The target was U6 snRNA phosphodiesterase from Daphnia: MDMIAAAYGCESDEEDSDPWASSRVSAKRTIGRDEEFSSRPFKKVPNRLPAPKLITHEEPDEVVDDPSQHGNRIRSFPHERGNWASFIYLPWEGDSNFVNSVELITQCFQNYGIELQICDDFHISLTKTFILRHHWIEGFVNSVKKQLNGISRPFQLLGTNVLSVYTNEERNRTFLAINIEDPSGMLNVLTQKMDSCMIEYQLPTFYKEACHHVSIAWCVCDKKEELEKIAAGLKLEIEQTACNMAEVRCKIGNLVKRL

The starting design was a 90-residue minibinder: MEILAEQVYEILDNDGEIWEVHVEGLKIGGRREIYIVLPYGKLIVEAHQEIDTDDRDEIEEFAEEGFELFAEELRKKFANLSNLKTRRVQ

Predicted complex (target, then binder):
């Protein structure tokens, strides 16, 4: 006797009609399994596992993603419940001179007919965007903290006057960025340490994309060649910005962990 | 992380709504676990349990057992799931 007959047995015990069964016939004709719902297991299952401990949490509202994050990835991630889009970064705290330089740069592009939206938060990414399962978060954060033990802080990074242009993976966004100089070599140390954590969790590593930058503005569509042409022709007298880095942050979905 | 088994179930709640439950046998760093997730309205309900086997047939059986135990805990913990019904769809 197949599952349909078992469903009849269960139905005869309980409800005479099943409005859901009618709804499912109309809605699910393409992938159809004929099996009915059951209130009990359809076969005996060995009791080799203890009763599980349920972990319940609310899925946070979608955080407005920083479109400058890696330039490429955040909006192309498939949204799936139980998956926590994450990355590790250094916050870049620009002084008024940096902010004024960003505004000057974006105005220059606007004068060429390219309307750029200034990034909300500036940062230097230490990883690609990666996905965590909720129950790995605590162990992952602890692994990162362990890798960061003994890192000399603060250390200085230099924002240059060199512009670079990137697209996201889907090529539906284009990002303008300032290149970063790393006189202490600490960015390479940090990215290697973060890559060790990525390898432990079989997540993508960053080392093949070792060009560090701070995205400052972005636009819709793939305008990479257009922005590069404009950037190459710009003669901007902007002050080099120095920033002292003391804080590593990990964004995990809507949450930000200070490491 | 290596996914060693994947199963998908549907549960029917007391209001007649259908919810999808994903069950995975995972290997991470030499450890193996059964991981179960149910997105349920605004909630995410999860469970994980370590297992000690590399046998693919055994891992599939653990995933099936894990789901049945998970479903039983749902019946105990959520009023609207107290009479839930299940079926395997993958």
């Amino acid at each position: 006797m197949d599952m349909i007959a078992a469903a009849y047995g269960c139905e005869s015990d309980e409800e005479d009609s099943d409005p859901w069964a009618s709804s499912r016939v109309s809605a699910k004709r393409t992938i159809g399994r004929d099996e009915e719902f059951s209130s009990r297991p359809f076969k005996k299952v060995p009791n080799r596992l203890p009763a599980p401990k349920l972990i319940t949490h609310e899925e946070p509202d979608e955080v407005v993603d920083d479109p400058s994050q890696h330039g490429n990835r955040i909006r192309s991630f498939p949204h799936e419940r139980g998956n926590w889009a994450s990355f590790i970064y250094l916050p870049w705290e620009g002084d008024s001179n940096f902010v004024n330089s960003v505004e000057l740069i974006t105005q220059c592009f606007q004068n060429y007919g390219i309307e750029l939206q200034i990034c909300d938060d500036f940062h230097i990414s230490l990883t690609k965007t990666f996905i965590l399962r909720h129950h790995w978060i605590e162990g992952f954060v602890n692994s990162v903290k362990k890798q960061l033990n003994g890192i000399s802080r603060p250390f200085q990074l230099l924002g240059t006057n060199v512009l670079s242009v990137y697209t996201n993976e889907e090529r539906n966004r284009t990002f303008l960025a300032i290149n970063i100089e790393d006189p202490s070599g600490m960015l390479n140390v940090l990215t290697q340490k973060m890559d060790s954590c990525m390898i432990e969790y079989q997540l993508p590593t960053f080392y093949k994309e070792a060009c560090h930058h701070v995205s400052i503005a972005w636009c819709v569509c793939d305008k990479k060649e257009e922005l590069e042409k404009i950037a190459a022709g710009l003669k901007l007298e902007i002050e080099q910005t120095a920033c002292n880095m003391a804080e590593v942050r990990c964004k995990i979905g809507n949450l930000v962990k200070r490491l | 992380m290596e996914i060693l088994a994947e199963q998908v179930y549907e549960i029917l709640d007391n209001d007649g709504e259908i919810w999808e439950v994903h069950v995975e046998g995972l290997k991470i760093g030499g450890r193996r676990e059964i991981y179960i997730v149910l997105p349920y309205g605004k909630l995410i309900v999860e469970a994980h349990q370590e297992i000690d086997t590399d046998d693919r047939d055994e891992i599939e059986e653990f995933a099936e057992e894990g789901f049945e135990l998970f479903a039983e805990e749902l019946r105990k913990k959520f009023a609207n799931l107290s009479n839930l019904k299940t079926r395997r769809v993958q």

The binder's fourth strand paired with the target's I55–H57 strand, while its helix lay across the target's R48–L54 loop. Its first residue and sheet reached target R133, H135 and W136. Nothing was tested at the bench, so all structures and binding effects are computational predictions.

## Variant 1: positions 33 and 65

Changing E to D at position 33 and E to F at position 65 left predicted affinity about level. The shorter D33 lost the hydrogen bond to target H135. In a shifted pose, F65 traded a salt bridge with target R48 for packing on target K43 and P46, perhaps a compensation. The starting sequence remained the working design.

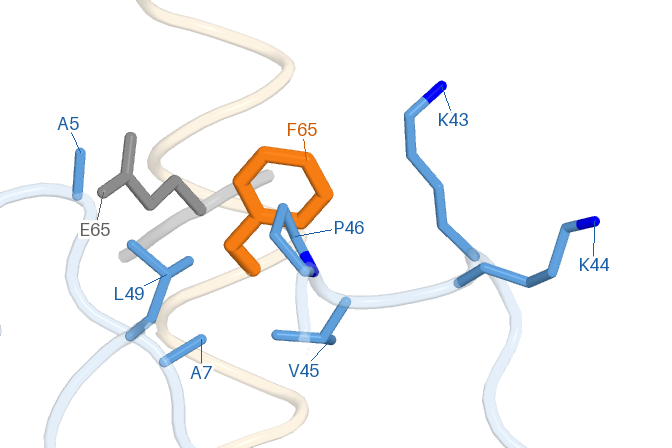
E to F at position 65 near target K43, V45, P46 and L49, with the old side chain gray, the new one orange and target residues blue. Dashes in these pictures mark polar contacts in a single prediction; the discussion ignores those that don't recur across predictions.

## Variant 2: positions 33 and 86

With E to Q at position 33 and T to V at position 86, the binder was predicted to bind worse. E33 had hydrogen-bonded to target H135, and the T86 backbone to target S38. No reliable pose emerged to explain the decline, and both substitutions were dropped.

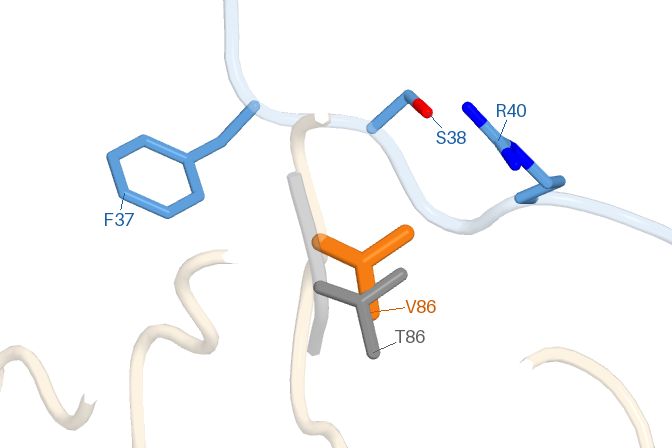
T to V at position 86 near target F37, S38 and R40.

## Variant 3: positions 18 and 44

I to Q at position 18 and I to F at position 44 made little difference in silico. The pose moved, and residue 18 touched target W20 instead of F37. F44 exchanged packing on target H57 for H134 but preserved the backbone pairing, which may explain the tolerance. Neither was kept.

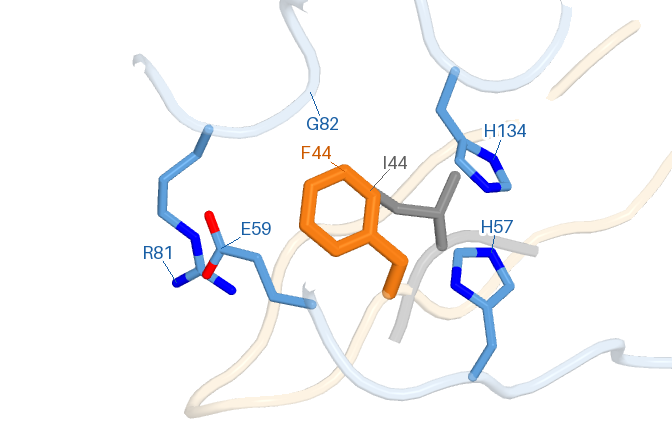
I to F at position 44 near target H57, E59 and H134.

## Variant 4: positions 46 and 73

After E to V at position 46 and E to M at position 73, the modelled interaction was essentially unchanged. V46 stopped packing on target H57 but still paired with the target's I55 backbone. M73 covered target P52 and L54, as glutamate had. The working design stood.

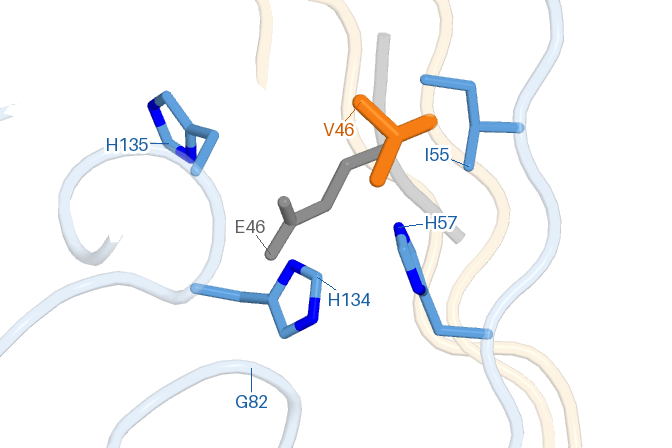
E to V at position 46 near target I55 and H57.

## Variant 5: positions 1 and 29

M to W at position 1 and G to L at position 29 raised predicted affinity greatly. M1 had packed on target W136 and Q202; in an adjusted pose, the broad W1 ring lay against target I131, R133, W136 and L203. L29 reached target E200 and Y201, where glycine had made no lasting contact. Both plausibly buried more nonpolar surface, though their shares could not be separated. This became the working design.

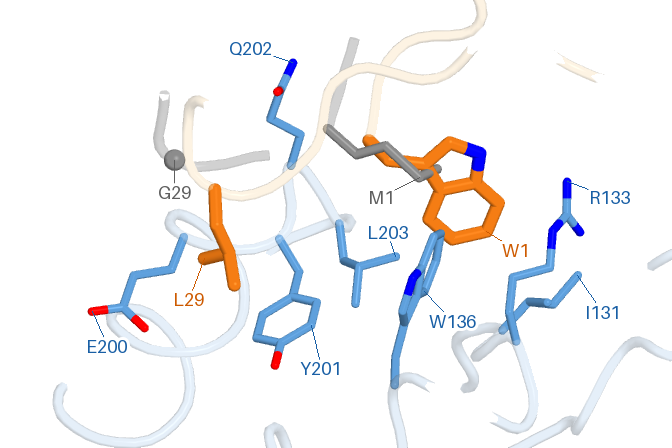
M to W at position 1 and G to L at position 29, with target I131, R133, W136, E200, Y201 and L203.

## Variant 6: positions 39 and 70

A variant with P to E at position 39 and F to Y at position 70 underperformed badly in silico. P39 had rested on target R81, and F70 on target L54. The new complex could not be modelled with confidence, leaving the cause unclear, and it was set aside.

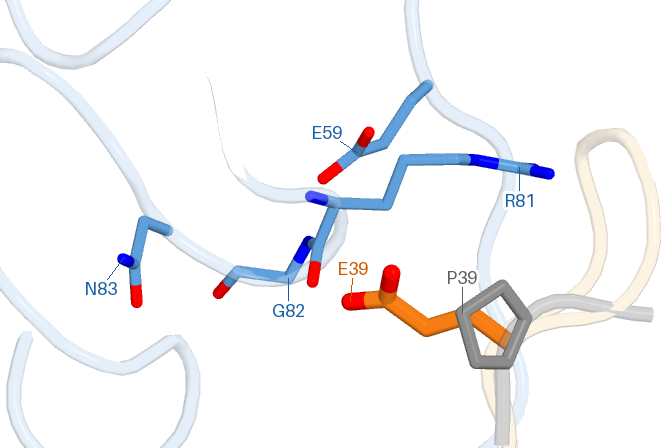
P to E at position 39, overlaid on the earlier pose near target E59 and R81.

## Variant 7: positions 39 and 49

Pairing P to E at position 39 with Q to W at position 49 produced no clear change in predicted affinity. E39 still packed on target R81 but brought its negative charge near target E59. W49 retained glutamine's contacts with the target's L49–P52 loop and added packing on target P50. Gain and penalty may have cancelled, and the pair was not adopted.

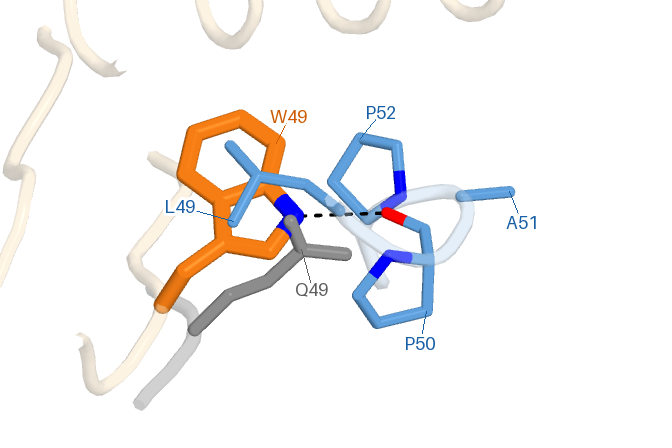
Q to W at position 49 beside target L49, P50 and P52.

## Variant 8: positions 39, 49 and 70

Together, P to E at position 39, Q to W at position 49 and F to Y at position 70 were predicted to bind better. W49 again packed on the target's proline-rich loop, a good partner for an aromatic ring. E39 added a hydrogen bond to the target's R81 backbone, and Y70 stayed on target L54.

Comparison with variants 6 and 7 suggested that W49 and Y70 each helped when the other two substitutions were present, although the contacts did not explain tyrosine's advantage. All three entered the working design.

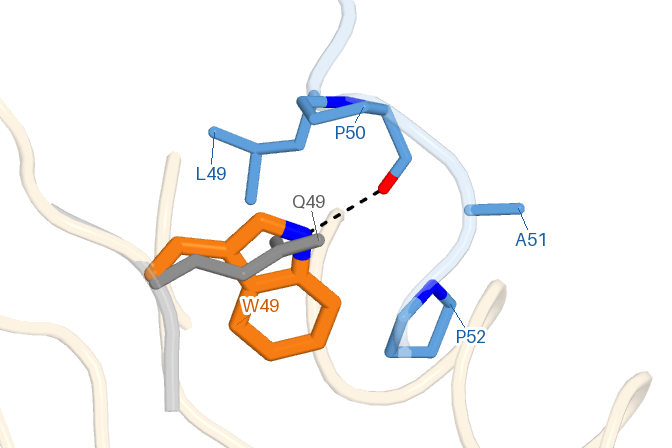
Q to W at position 49 with target L49, P50, A51 and P52.

## Variant 9: positions 43 and 63

The modelled interaction grew stronger with L to K at position 43 and A to M at position 63. K43 kept leucine's packing on target T56 and added a salt bridge to target E58, while the binder's K42 regained backbone pairing with target E59. Residue 63 had no persistent target contact in either form. The charge pair was thus the likelier cause, though it was not tested alone. Both substitutions were carried forward.

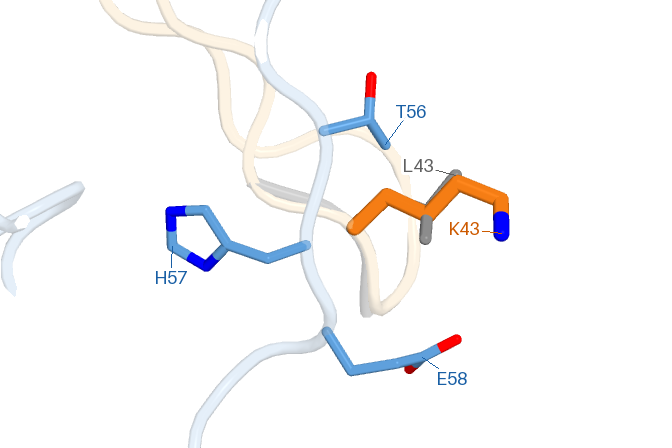
L to K at position 43 near target T56 and E58, with the old binder overlaid on the new pose.

## Variant 10: positions 65 and 73

Predicted affinity held steady after E to A at position 65 and E to T at position 73. A65 only grazed the target loop, giving up a hydrogen bond to the backbone of target L49, so that bond seemed dispensable. T73 still packed on target P52 and L54. Neither was retained.

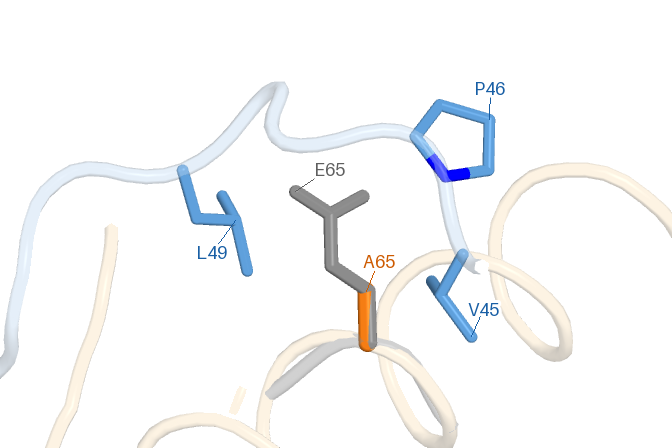
E to A at position 65 near target V45, P46 and L49, with the old binder overlaid on the new pose.

## Variant 11: positions 44 and 73

I to M at position 44 with E to D at position 73 performed much like the working design in silico. The flexible M44 left target E59 for H79, R81 and G82 while staying paired with target H57. D73 preserved glutamate's packing. The extra reach brought no evident net benefit, and the variant was dropped.

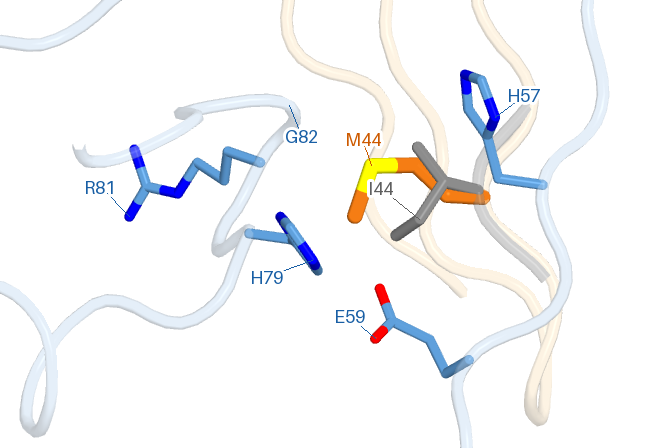
I to M at position 44 near target H57, H79, R81 and G82, with the old binder overlaid on the new pose.

## Variant 12: positions 46 and 78

Predicted affinity fell sharply with E to Q at position 46 and F to M at position 78. E46 had paired with target I55 and hydrogen-bonded to target H57, whereas F78 had only brushed target L54 and T56. Without a trustworthy pose, neither substitution could be singled out, and both were discarded.

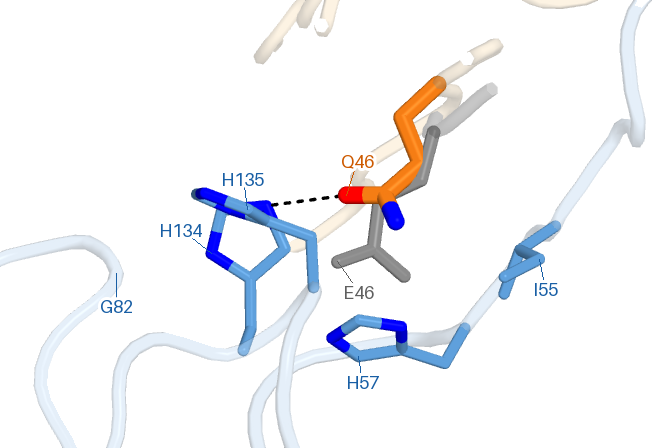
E to Q at position 46 near target I55 and H57.

## Variant 13: positions 39 and 65

E to D at position 39 and E to Q at position 65 left the modelled interaction about as strong. As the pose shifted, the shorter D39 lost glutamate's packing and salt bridge with target R81, suggesting that these were not essential. Q65 let go of target R48 but kept its bond to the target's L49 backbone. The working design was unchanged.

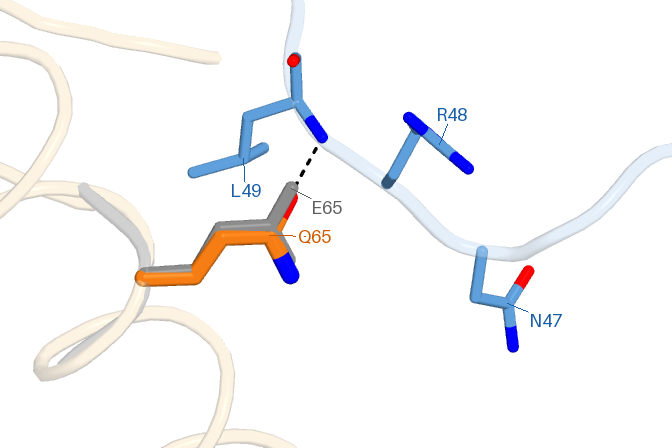
E to Q at position 65 near target R48 and L49, with the old binder overlaid on the new pose.

## Variant 14: positions 10, 33 and 46

With E to S at position 10, E to D at position 33 and E to N at position 46, the binder was predicted to bind much worse. S10 still touched target W20. D33 kept its hydrogen bond to target H135 but lost the one to W136, and N46 lost its side-chain contacts with target H57. Shorter reach may have mattered, although D33 and V46 had been tolerated in earlier backgrounds. None was kept.

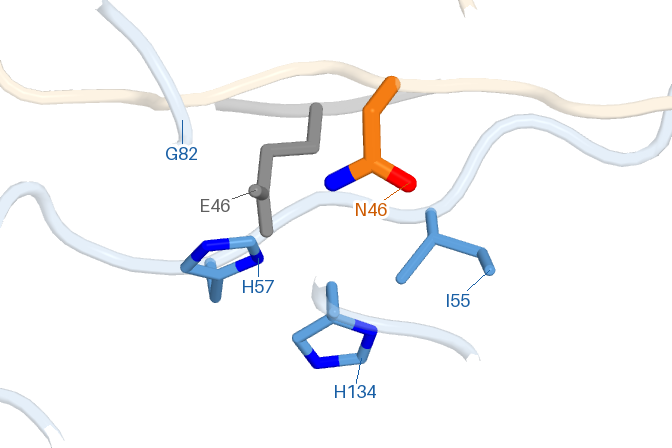
E to N at position 46 near target I55 and H57.

## Variant 15: positions 1, 12 and 39

W to M at position 1, L to E at position 12 and E to P at position 39 made the modelled interaction far weaker. In a shifted pose, M1 retained target W136 but lost target I131, R133 and L203. P39 scarcely reached target R81, and residue 12 remained off the interface. Read alongside variant 5, this pointed to the loss of tryptophan without isolating it. The variant was rejected.

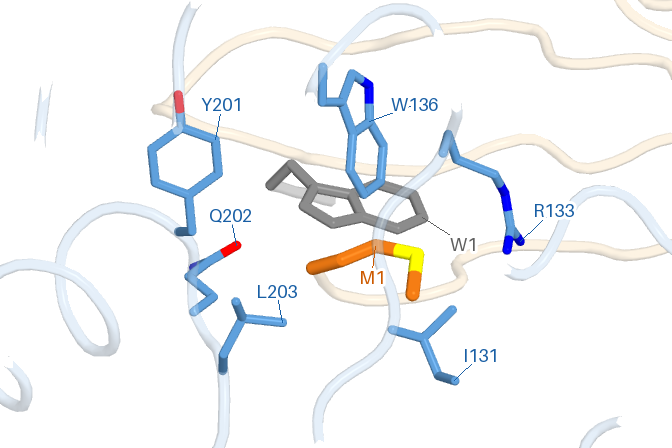
W to M at position 1 near target I131, R133, W136 and L203.

## Variant 16: positions 24 and 61

Changing E to D at both positions 24 and 61 lowered predicted affinity. D24 maintained the salt bridge with target R133, and D61 grazed target R48, where glutamate had made no stable contact. These contacts did not account for the decline, and neither substitution was adopted.

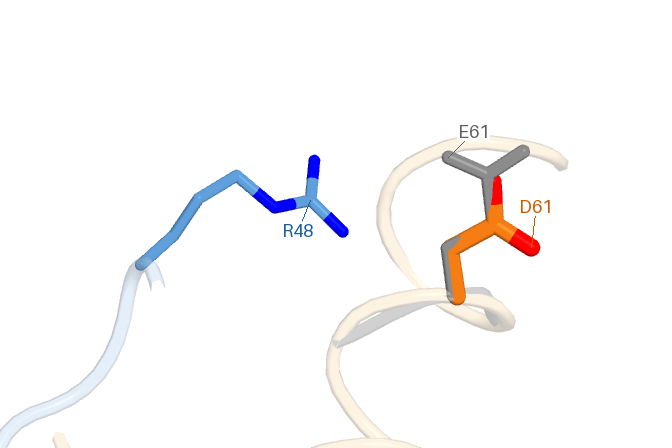
E to D at position 61 near target R48, with the old binder overlaid on the new pose.

## The final design and the target's preferences

Variant 9 was the best overall and was predicted to bind far better than the start. It carried W1, L29, E39, K43, W49, M63 and Y70: WEILAEQVYEILDNDGEIWEVHVEGLKILGRREIYIVLEYGKKIVEAHWEIDTDDRDEIEEFMEEGFELYAEELRKKFANLSNLKTRRVQ

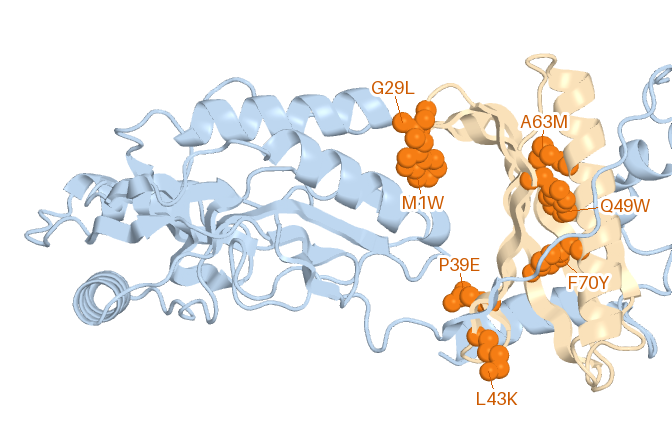
The final complex, with the target pale blue, the binder pale orange and side chains that differ from the start as orange spheres.

The predictions favored backbone pairing from binder positions 42–46 to target I55–E59, flanked by two patches of bulky side chains. In one, binder W1 and L29 covered the surface around target I131, W136 and Y201. In the other, binder W49 and Y70 lay on target L49–L54. The best design also placed a positive residue at 43 opposite target E58, and glutamates at 24, 33 and 46 facing target R133, H135/W136 and H57.

Binder positions 44, 65 and 73 accepted varied side chains without predicted gain. The changes to avoid, on evidence from combined substitutions, were shrinking W1, shortening or neutralizing those three glutamates, and introducing E39 and Y70 without W49.